Designing a minibinder for the arginine repressor

A phenylalanine on a loop is the only aromatic residue in this binding site on the arginine repressor of Streptococcus pneumoniae. Next to it is a glutamate, and nearby run strands rich in small and aliphatic side chains. Every structure and every gain or loss of binding described here is computed, and none is measured.

Target: MRKRDRHQLIKKMITEEKLSTQKEIQDRLEAHNVCVTQTTLSRDLREIGLTKVKKNDMVYYVLVNETEKIDLVEFLSHHLEGVARAEFTLVLHTKLGEASVLANIVDVNKDEWILGTVAGANTLLVICRDQHVAKLMEDRLLDLMKDK

Starting binder, 93 residues: SPIRSENAYYTVFAFIAAYLEGRPYPGSSGYNPEVTLAMLPLFEHFSEERRKRLRPIVIRGYRKLLREGKDMTPEQRAEAERRLREVEEEAAQ

In silico complex, binder last:
Amino acid sequence: MRKRDRHQLIKKMITEEKLSTQKEIQDRLEAHNVCVTQTTLSRDLREIGLTKVKKNDMVYYVLVNETEKIDLVEFLSHHLEGVARAEFTLVLHTKLGEASVLANIVDVNKDEWILGTVAGANTLLVICRDQHVAKLMEDRLLDLMKDK
Amino acid sequence: SPIRSENAYYTVFAFIAAYLEGRPYPGSSGYNPEVTLAMLPLFEHFSEERRKRLRPIVIRGYRKLLREGKDMTPEQRAEAERRLREVEEEAAQ
């Protein structure tokens, strides 16, 4: 089965059922004679843009673009080890290997406030529309990170 | 205050190097003028030693952007030209 067809099958399955784990998705794919490794499936889920939500004491996968708008700044605040700003660019420090995943989440969820991202191994650069936006985001990130 | 992160430095360097070589940088939104004009001047916010190392490829980056950049607004072009002059003048000292 081609990657595009596999992704469409995954999207259909999460729309029709409340699936809570990667294992559950893998088992459903196997029931359709689609066998993938955990590594391949994990990559698929990131490329599709799935996230988990909690509603009515249930946690399950949803498509990010099909959900209520997530608060991107609040989400990022839980995954950063540091924040700095240079003009209209945020310099975000992440755990090793997380910057690319966070960049994908930003790109999928970005408002008109964010023009783009550049990810390294543990550094995520977020290019904001202007310096005022970058300052507002920096301040909010720092406030949220203090409250943890 | 200066960006102290070694990994931020390597990220900026790797992005500009890939840009100059015409290679994709998989961890980026691309080489559009908005992203490129944010990344090139970022070098000014590093320490003096890191600025010295980045400056030559930053100059080449501005020249490539001005020569080959698509969809640049007059304001973006003027900004790139101004920053290139400043970096070149600083390098001549």
């Amino acid at each position: 089965m081609r990657k595009r067809d596999r992704h469409q099958l995954i999207k259909k399955m999460i729309t029709e059922e409340k699936l809570s784990t990667q294992k559950e998705i893998q088992d459903r794919l196997e029931a359709h004679n689609v066998c993938v490794t955990q590594t391949t499936l994990s990559r698929d889920l990131r490329e599709i843009g799935l996230t988990k939500v909690k509603k009515n004491d249930m946690v399950y996968y949803v498509l990010v673009n099909e959900t209520e708008k997530i608060d991107l700044v609040e989400f990022l605040s839980h995954h950063l080890e540091g924040v700095a700003r240079a003009e209209f660019t945020l310099v975000l420090h992440t755990k090793l290997g997380e910057a690319s995943v966070l960049a994908n989440i930003v790109d999928v969820n970005k408002d008109e406030w964010i023009l783009g991202t550049v990810a390294g191994a543990n550094t995520l650069l977020v290019i904001c529309r202007d310096q005022h936006v970058a300052k507002l985001m920096e301040d909010r990130l720092l406030d949220l990170m203090k409250d943890k | 205050s200066p960006i102290r992160s070694e990994n931020a430095y390597y990220t900026v360097f790797a992005f500009i190097a890939a840009y100059l070589e015409g290679r994709p940088y998989p961890g980026s939104s691309g080489y559009n003028p908005e992203v490129t004009l944010a990344m090139l001047p970022l070098f000014e916010h590093f320490s003096e030693e890191r600025r010295k190392r980045l400056r030559p490829i930053v100059i080449r980056g501005y020249r490539k952007l001005l020569r080959e950049g698509k969809d640049m607004t007059p304001e973006q072009r003027a900004e790139a030209e101004r920053r290139l002059r400043e970096v070149e003048e600083e390098a001549a000292q």

The starting design is the first lead, and each candidate alters the current lead. Changes are always in the binder.

1. What follows from V35R in helix 2 together with R83M in helix 4? Prediction: the pair is expected to hurt greatly, and no reliable pose emerges. V35 grazes the target's L115, G116, V118 and I127, nonpolar surroundings that may suit a long, charged arginine poorly. R83M also removes a salt bridge to target E87, so either change could be responsible.

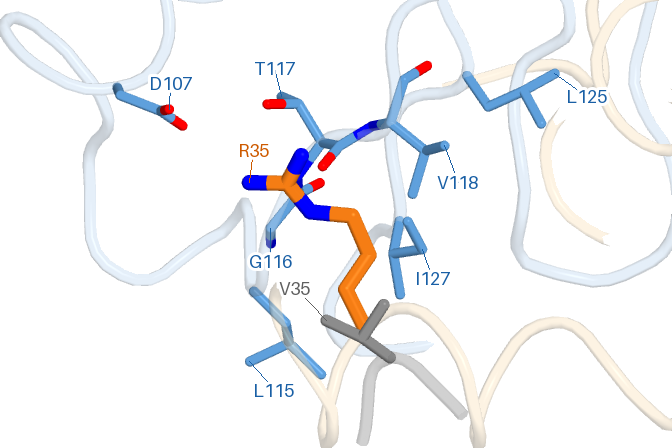
V35R overlaid on the earlier pose near target L115, G116, V118 and I127, with the old side chain gray, the new one orange and target residues blue. Throughout, dashed lines are the polar contacts of just the one model drawn; the text goes by what most predictions agree on, which may be fewer bonds.

2. How does the binder fare with S29K in a loop and M39Y in helix 2? Prediction: it scores far below the current lead, with no dependable placement. S29 hydrogen-bonds to target D107 and T117, while M39 rests against target V118 and L125. Lysine lacks serine's compact hydroxyl, and a rigid ring may fit badly where methionine can bend, but their effects cannot be separated.

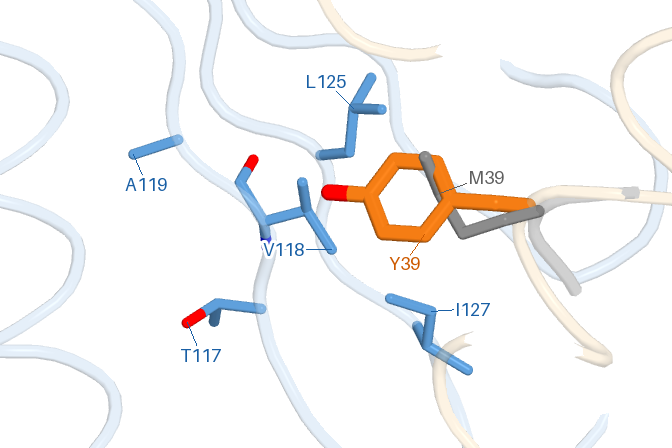
M39Y overlaid on the earlier pose near target V118, L125 and I127.

3. What about M39L and H45S, both in helix 2? Prediction: the modelled interface deteriorates sharply and the pose becomes uncertain. Leucine stays hydrophobic but branches, which could alter the fit against target V118 and L125. Serine is probably too short to copy H45, which lies against target A86 and hydrogen-bonds to E87.

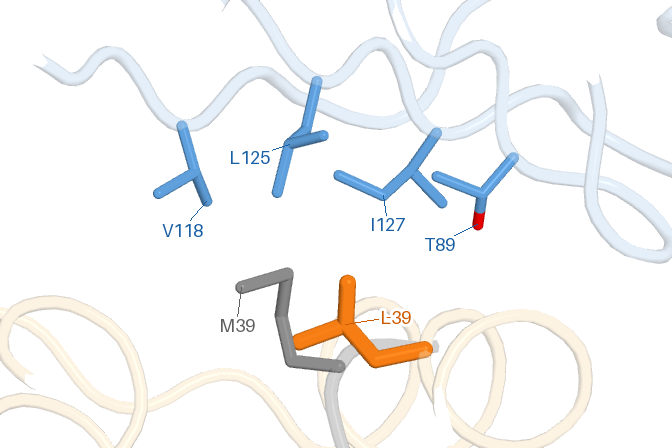
M39L overlaid on the earlier pose near target T89, V118, L125 and I127.

4. What does L42Y do in helix 2? Prediction: the candidate binds far worse. L42 sits against target T89, whereas the tyrosine version has no trustworthy pose. The larger ring may be hard to accommodate in this particular design.

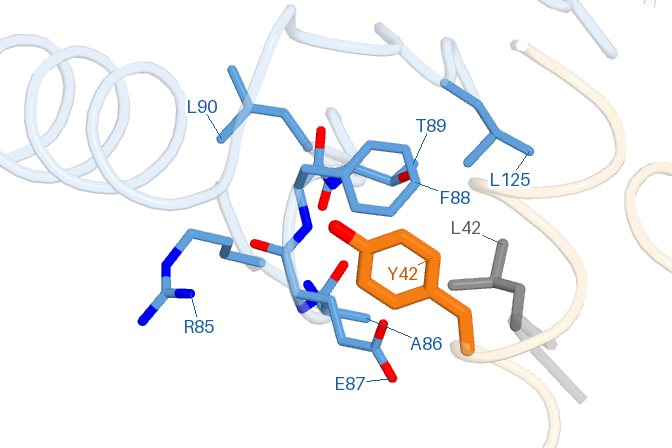
L42Y overlaid on the earlier pose near target A86, T89 and L125.

5. What is the effect of Y25F in the loop after helix 1? Prediction: it is expected to hurt severely, leaving the binder without a settled position. Y25 leans on target V118 and hydrogen-bonds to the backbone of A119. Phenylalanine keeps the ring and lacks only the hydroxyl, which suggests that this bond helps locate the loop.

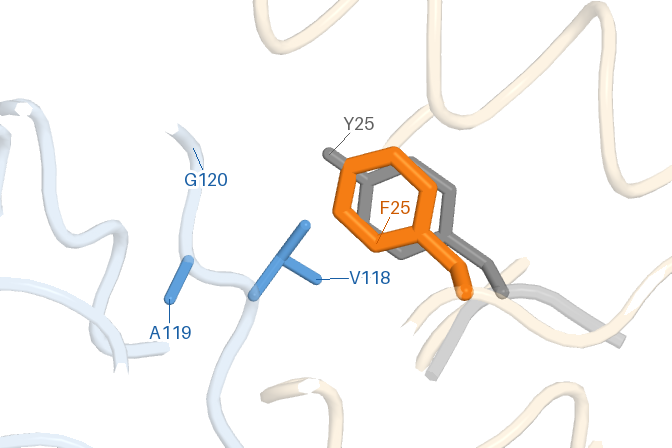
Y25F beside target V118, A119 and G120.

6. How do V12L in helix 1 and H45M in helix 2 perform? Prediction: the candidate scores below the current lead, and its pose is unreliable. V12 only brushes target L125, and leucine adds bulk there. Methionine cannot reproduce the hydrogen bond from H45 to target E87, although the pairing leaves the cause open.

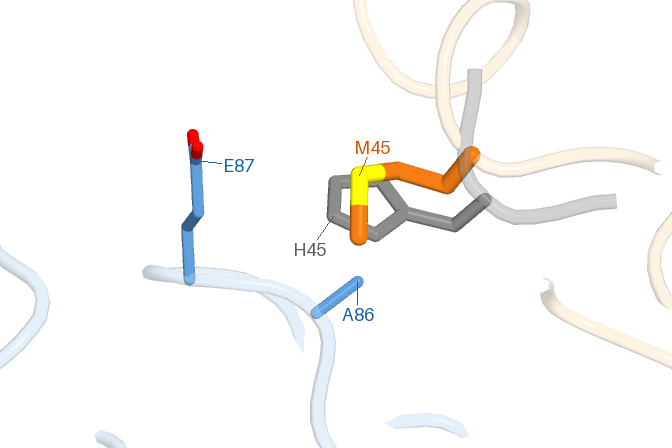
H45M beside target A86 and E87.

7. What comes of L20A in helix 1 with L42M in helix 2? Prediction: the modelled interface improves, and this becomes the current lead. Position 20 has no lasting target contact either way. M42 keeps leucine's contact with target T89 and also reaches A86, plausibly because it is longer and more flexible, though neither change is tried alone. Elsewhere, binder T11 gains target L125 and binder I3 leaves target V91.

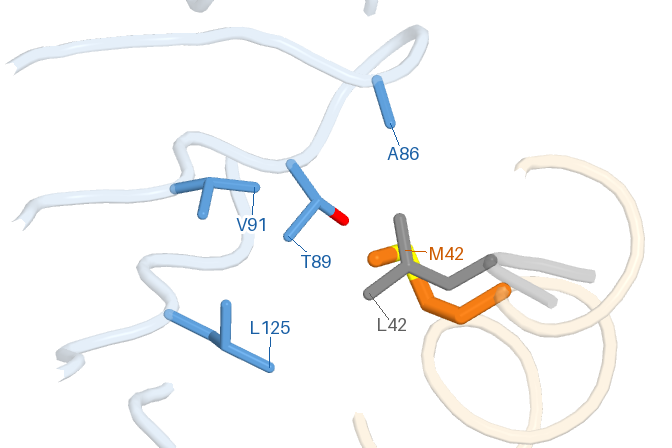
L42M among target A86, T89, V91 and L125.

8. Where do P41R in helix 2 and A91L in helix 4 take the design? Prediction: it binds better, and both changes are carried forward. P41 has no persistent target contact, but R41 forms a salt bridge with target E87 and lies against F88. Arginine's charged tip and hydrocarbon stem suit that pair of residues. Binder position 91 stays clear of the target, so R41 is the likelier contributor, though it is not isolated.

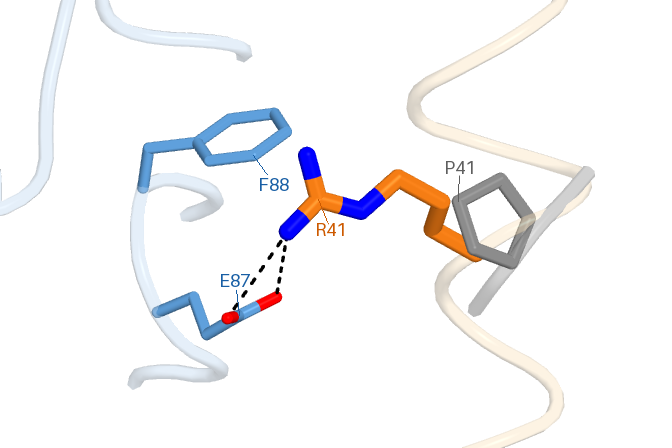
P41R beside target E87 and F88.

9. What happens with I3L in the opening loop and F15V in helix 1? Prediction: the candidate scores far below the current lead. I3 now rests on target A86, and L3 shifts to target V91. F15 presses on target V118, which the smaller valine hardly reaches. Binder S28 also loses V118, and S29 its hydrogen bond to target D107. Thinner coverage of V118 is a plausible cause.

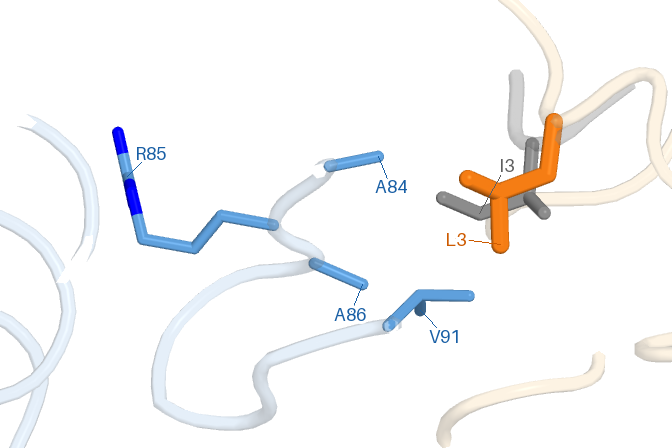
I3L near target A84, R85, A86 and V91.

10. And if F15V is paired with the loop change Y25N? Prediction: the modelled interface deteriorates badly, with no credible pose. Both aromatic rings that cover target V118 disappear. Asparagine can form hydrogen bonds, but is probably too short to replace tyrosine's bond to the backbone of target A119.

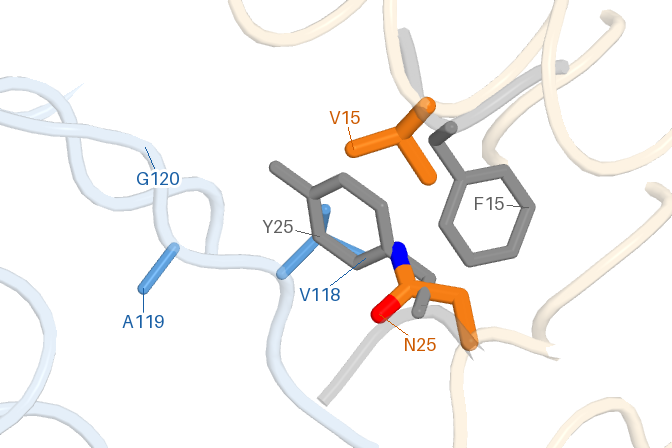
Y25N and F15V overlaid on the earlier pose near target V118, A119 and G120.

11. How does M42Y in helix 2 affect the current lead? Prediction: it is expected to hurt greatly. M42 lies across target A86 and T89, while Y42 yields no convincing placement. As in candidate 4, the ring seems difficult to fit with the rest of the binder as it stands.

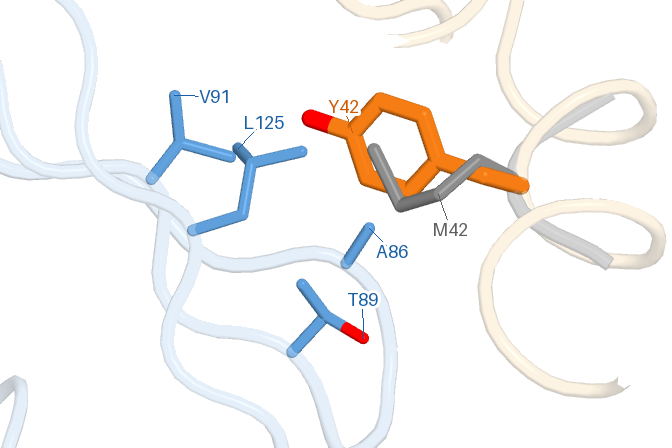
M42Y near target A86, T89, V91 and L125.

12. What does R53K in helix 3 do? Prediction: the candidate scores about level with the current lead and is not kept. Neither side chain holds a contact with the target, and the positive charge is preserved, which probably explains the indifference.

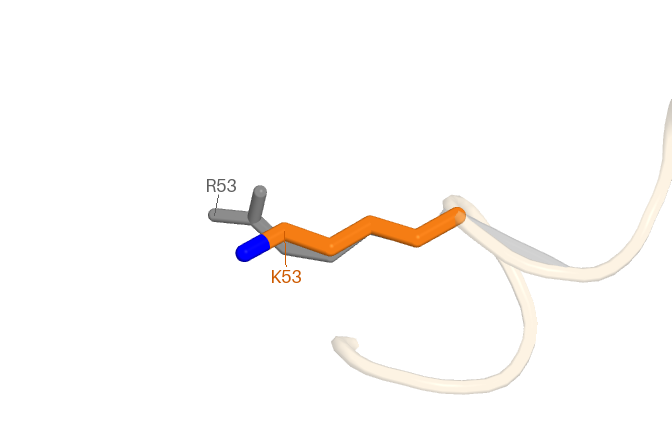
R53K, with the old binder overlaid on the new pose and no target residue close enough to draw.

13. What results from F15W in helix 1? Prediction: the binder binds worse. Tryptophan still lies on target V118, as phenylalanine does, but binder T11 loses target G120 and binder S28 loses V118. The wider ring may nudge its neighbours out of place.

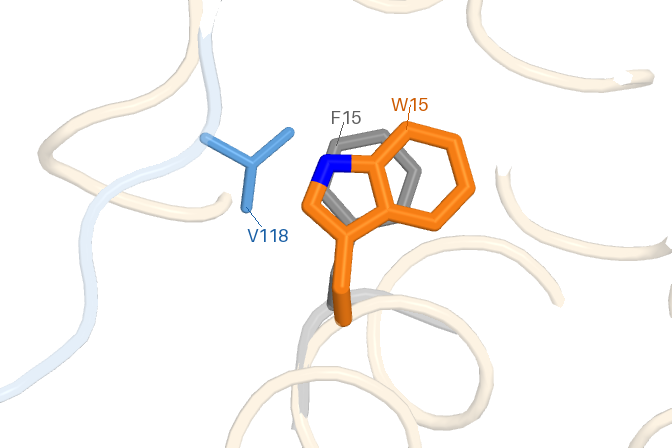
F15W beside target V118.

14. What is the outcome of M39P in helix 2? Prediction: the modelled interface deteriorates steeply. Proline only skims target V118 and L125, where methionine nestles, and it can also distort a helix. Binder S28, S29 and A38 lose their packing on target V118, G116 and F88, respectively. Binder M42 gains target L125 and R83 regains its salt bridge to target E87, but binder E79 approaches that same negative charge.

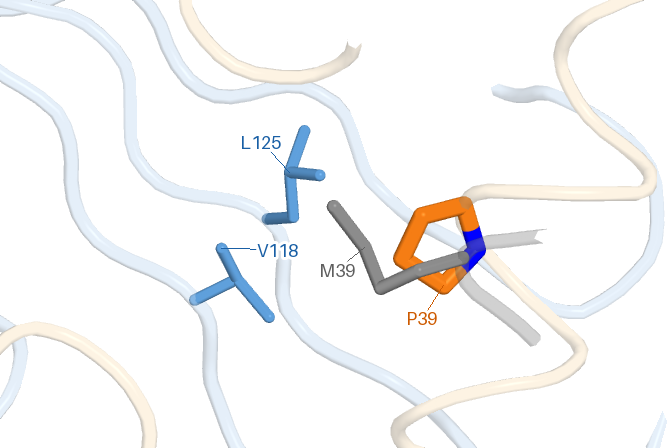
M39P beside target V118 and L125.

15. How do V35I and M39V work together in helix 2? Prediction: they score far below the current lead. I35 settles against target G116, which V35 merely grazes, but V39 falls short of firm contact with target V118 and L125. Given the other replacements at 39, methionine's long, unbranched shape appears to matter more than hydrophobicity alone.

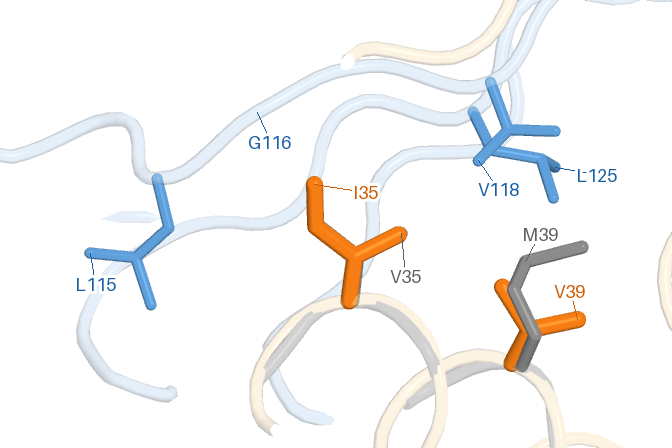
V35I and M39V near target L115, G116, V118 and L125, with the old binder overlaid on the new pose.

16. What follows from N7G in helix 1? Prediction: it is expected to help, and the candidate becomes the current lead. N7 packs against target N122 and hydrogen-bonds to it, whereas glycine only brushes N122 and T123. Binder Y25 gains packing on target A119, while S28 loses target V118 and S29 loses target D107 and G116. These contacts do not readily explain the gain; removing the side chain may let the binder settle differently.

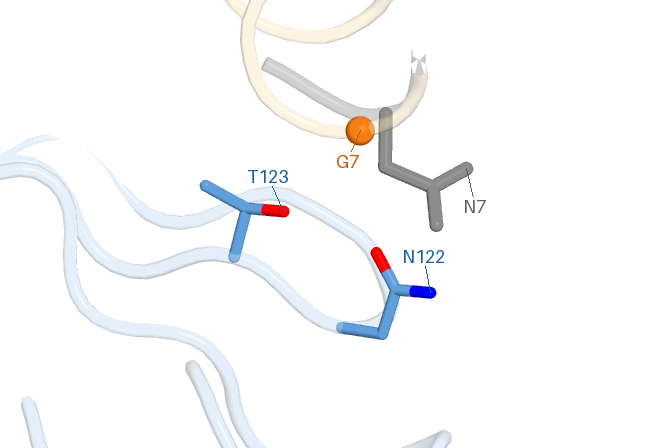
N7G beside target N122 and T123.

17. What does M42Y in helix 2 do now, alongside M72L in a loop? Prediction: binding is about unchanged, and the current lead stays. Y42 keeps methionine's contacts with target A86 and T89 and adds V91, while position 72 remains off the interface. Binder P2, T11 and V35 gain target A84, V118 and G116, respectively. Tyrosine can therefore fit here, perhaps owing to N7G or M72L, yet the extra contacts bring no clear advantage.

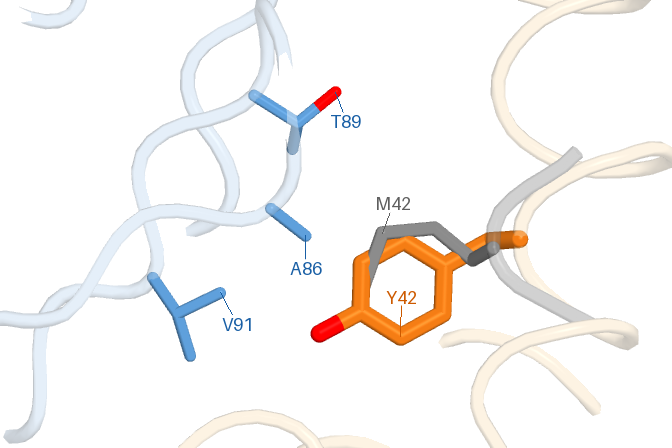
M42Y beside target A86, T89 and V91.

The best design overall is candidate 16, carrying N7G, L20A, P41R, L42M and A91L. It scores far above the starting binder, and its modelled interface is a confident one.

Final binder: SPIRSEGAYYTVFAFIAAYAEGRPYPGSSGYNPEVTLAMLRMFEHFSEERRKRLRPIVIRGYRKLLREGKDMTPEQRAEAERRLREVEEELAQ

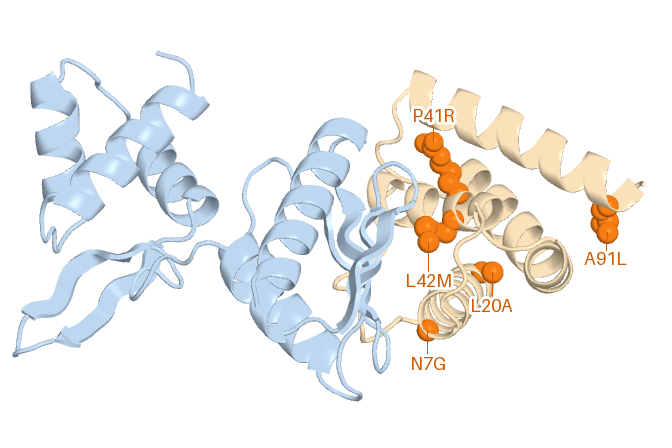
The final complex, with the target pale blue, the binder pale orange and side chains that differ from the start as orange spheres.

The predictions favor a closely fitted hydrophobic cover over target V118, L125 and I127. On the binder, that means phenylalanine at 15, flexible methionine at 39 and tyrosine at 25, whose hydroxyl appears to hold the backbone of target A119. Binder G27 adds a backbone hydrogen bond to A119, while T11, E34 and A38 pack around this core.

Along target A86 to T89, the favored designs have arginine at binder position 41 to meet E87 and F88, methionine at 42 and histidine at 45, although each was varied to or from that residue mostly in paired changes. At 7, glycine is preferred to asparagine despite the lost hydrogen bond. The predictions argue against resizing the ring at 15, dropping the hydroxyl at 25, or putting short, branched or aromatic residues at 39. Tyrosine at 42 is at best neutral and depends on the rest of the binder.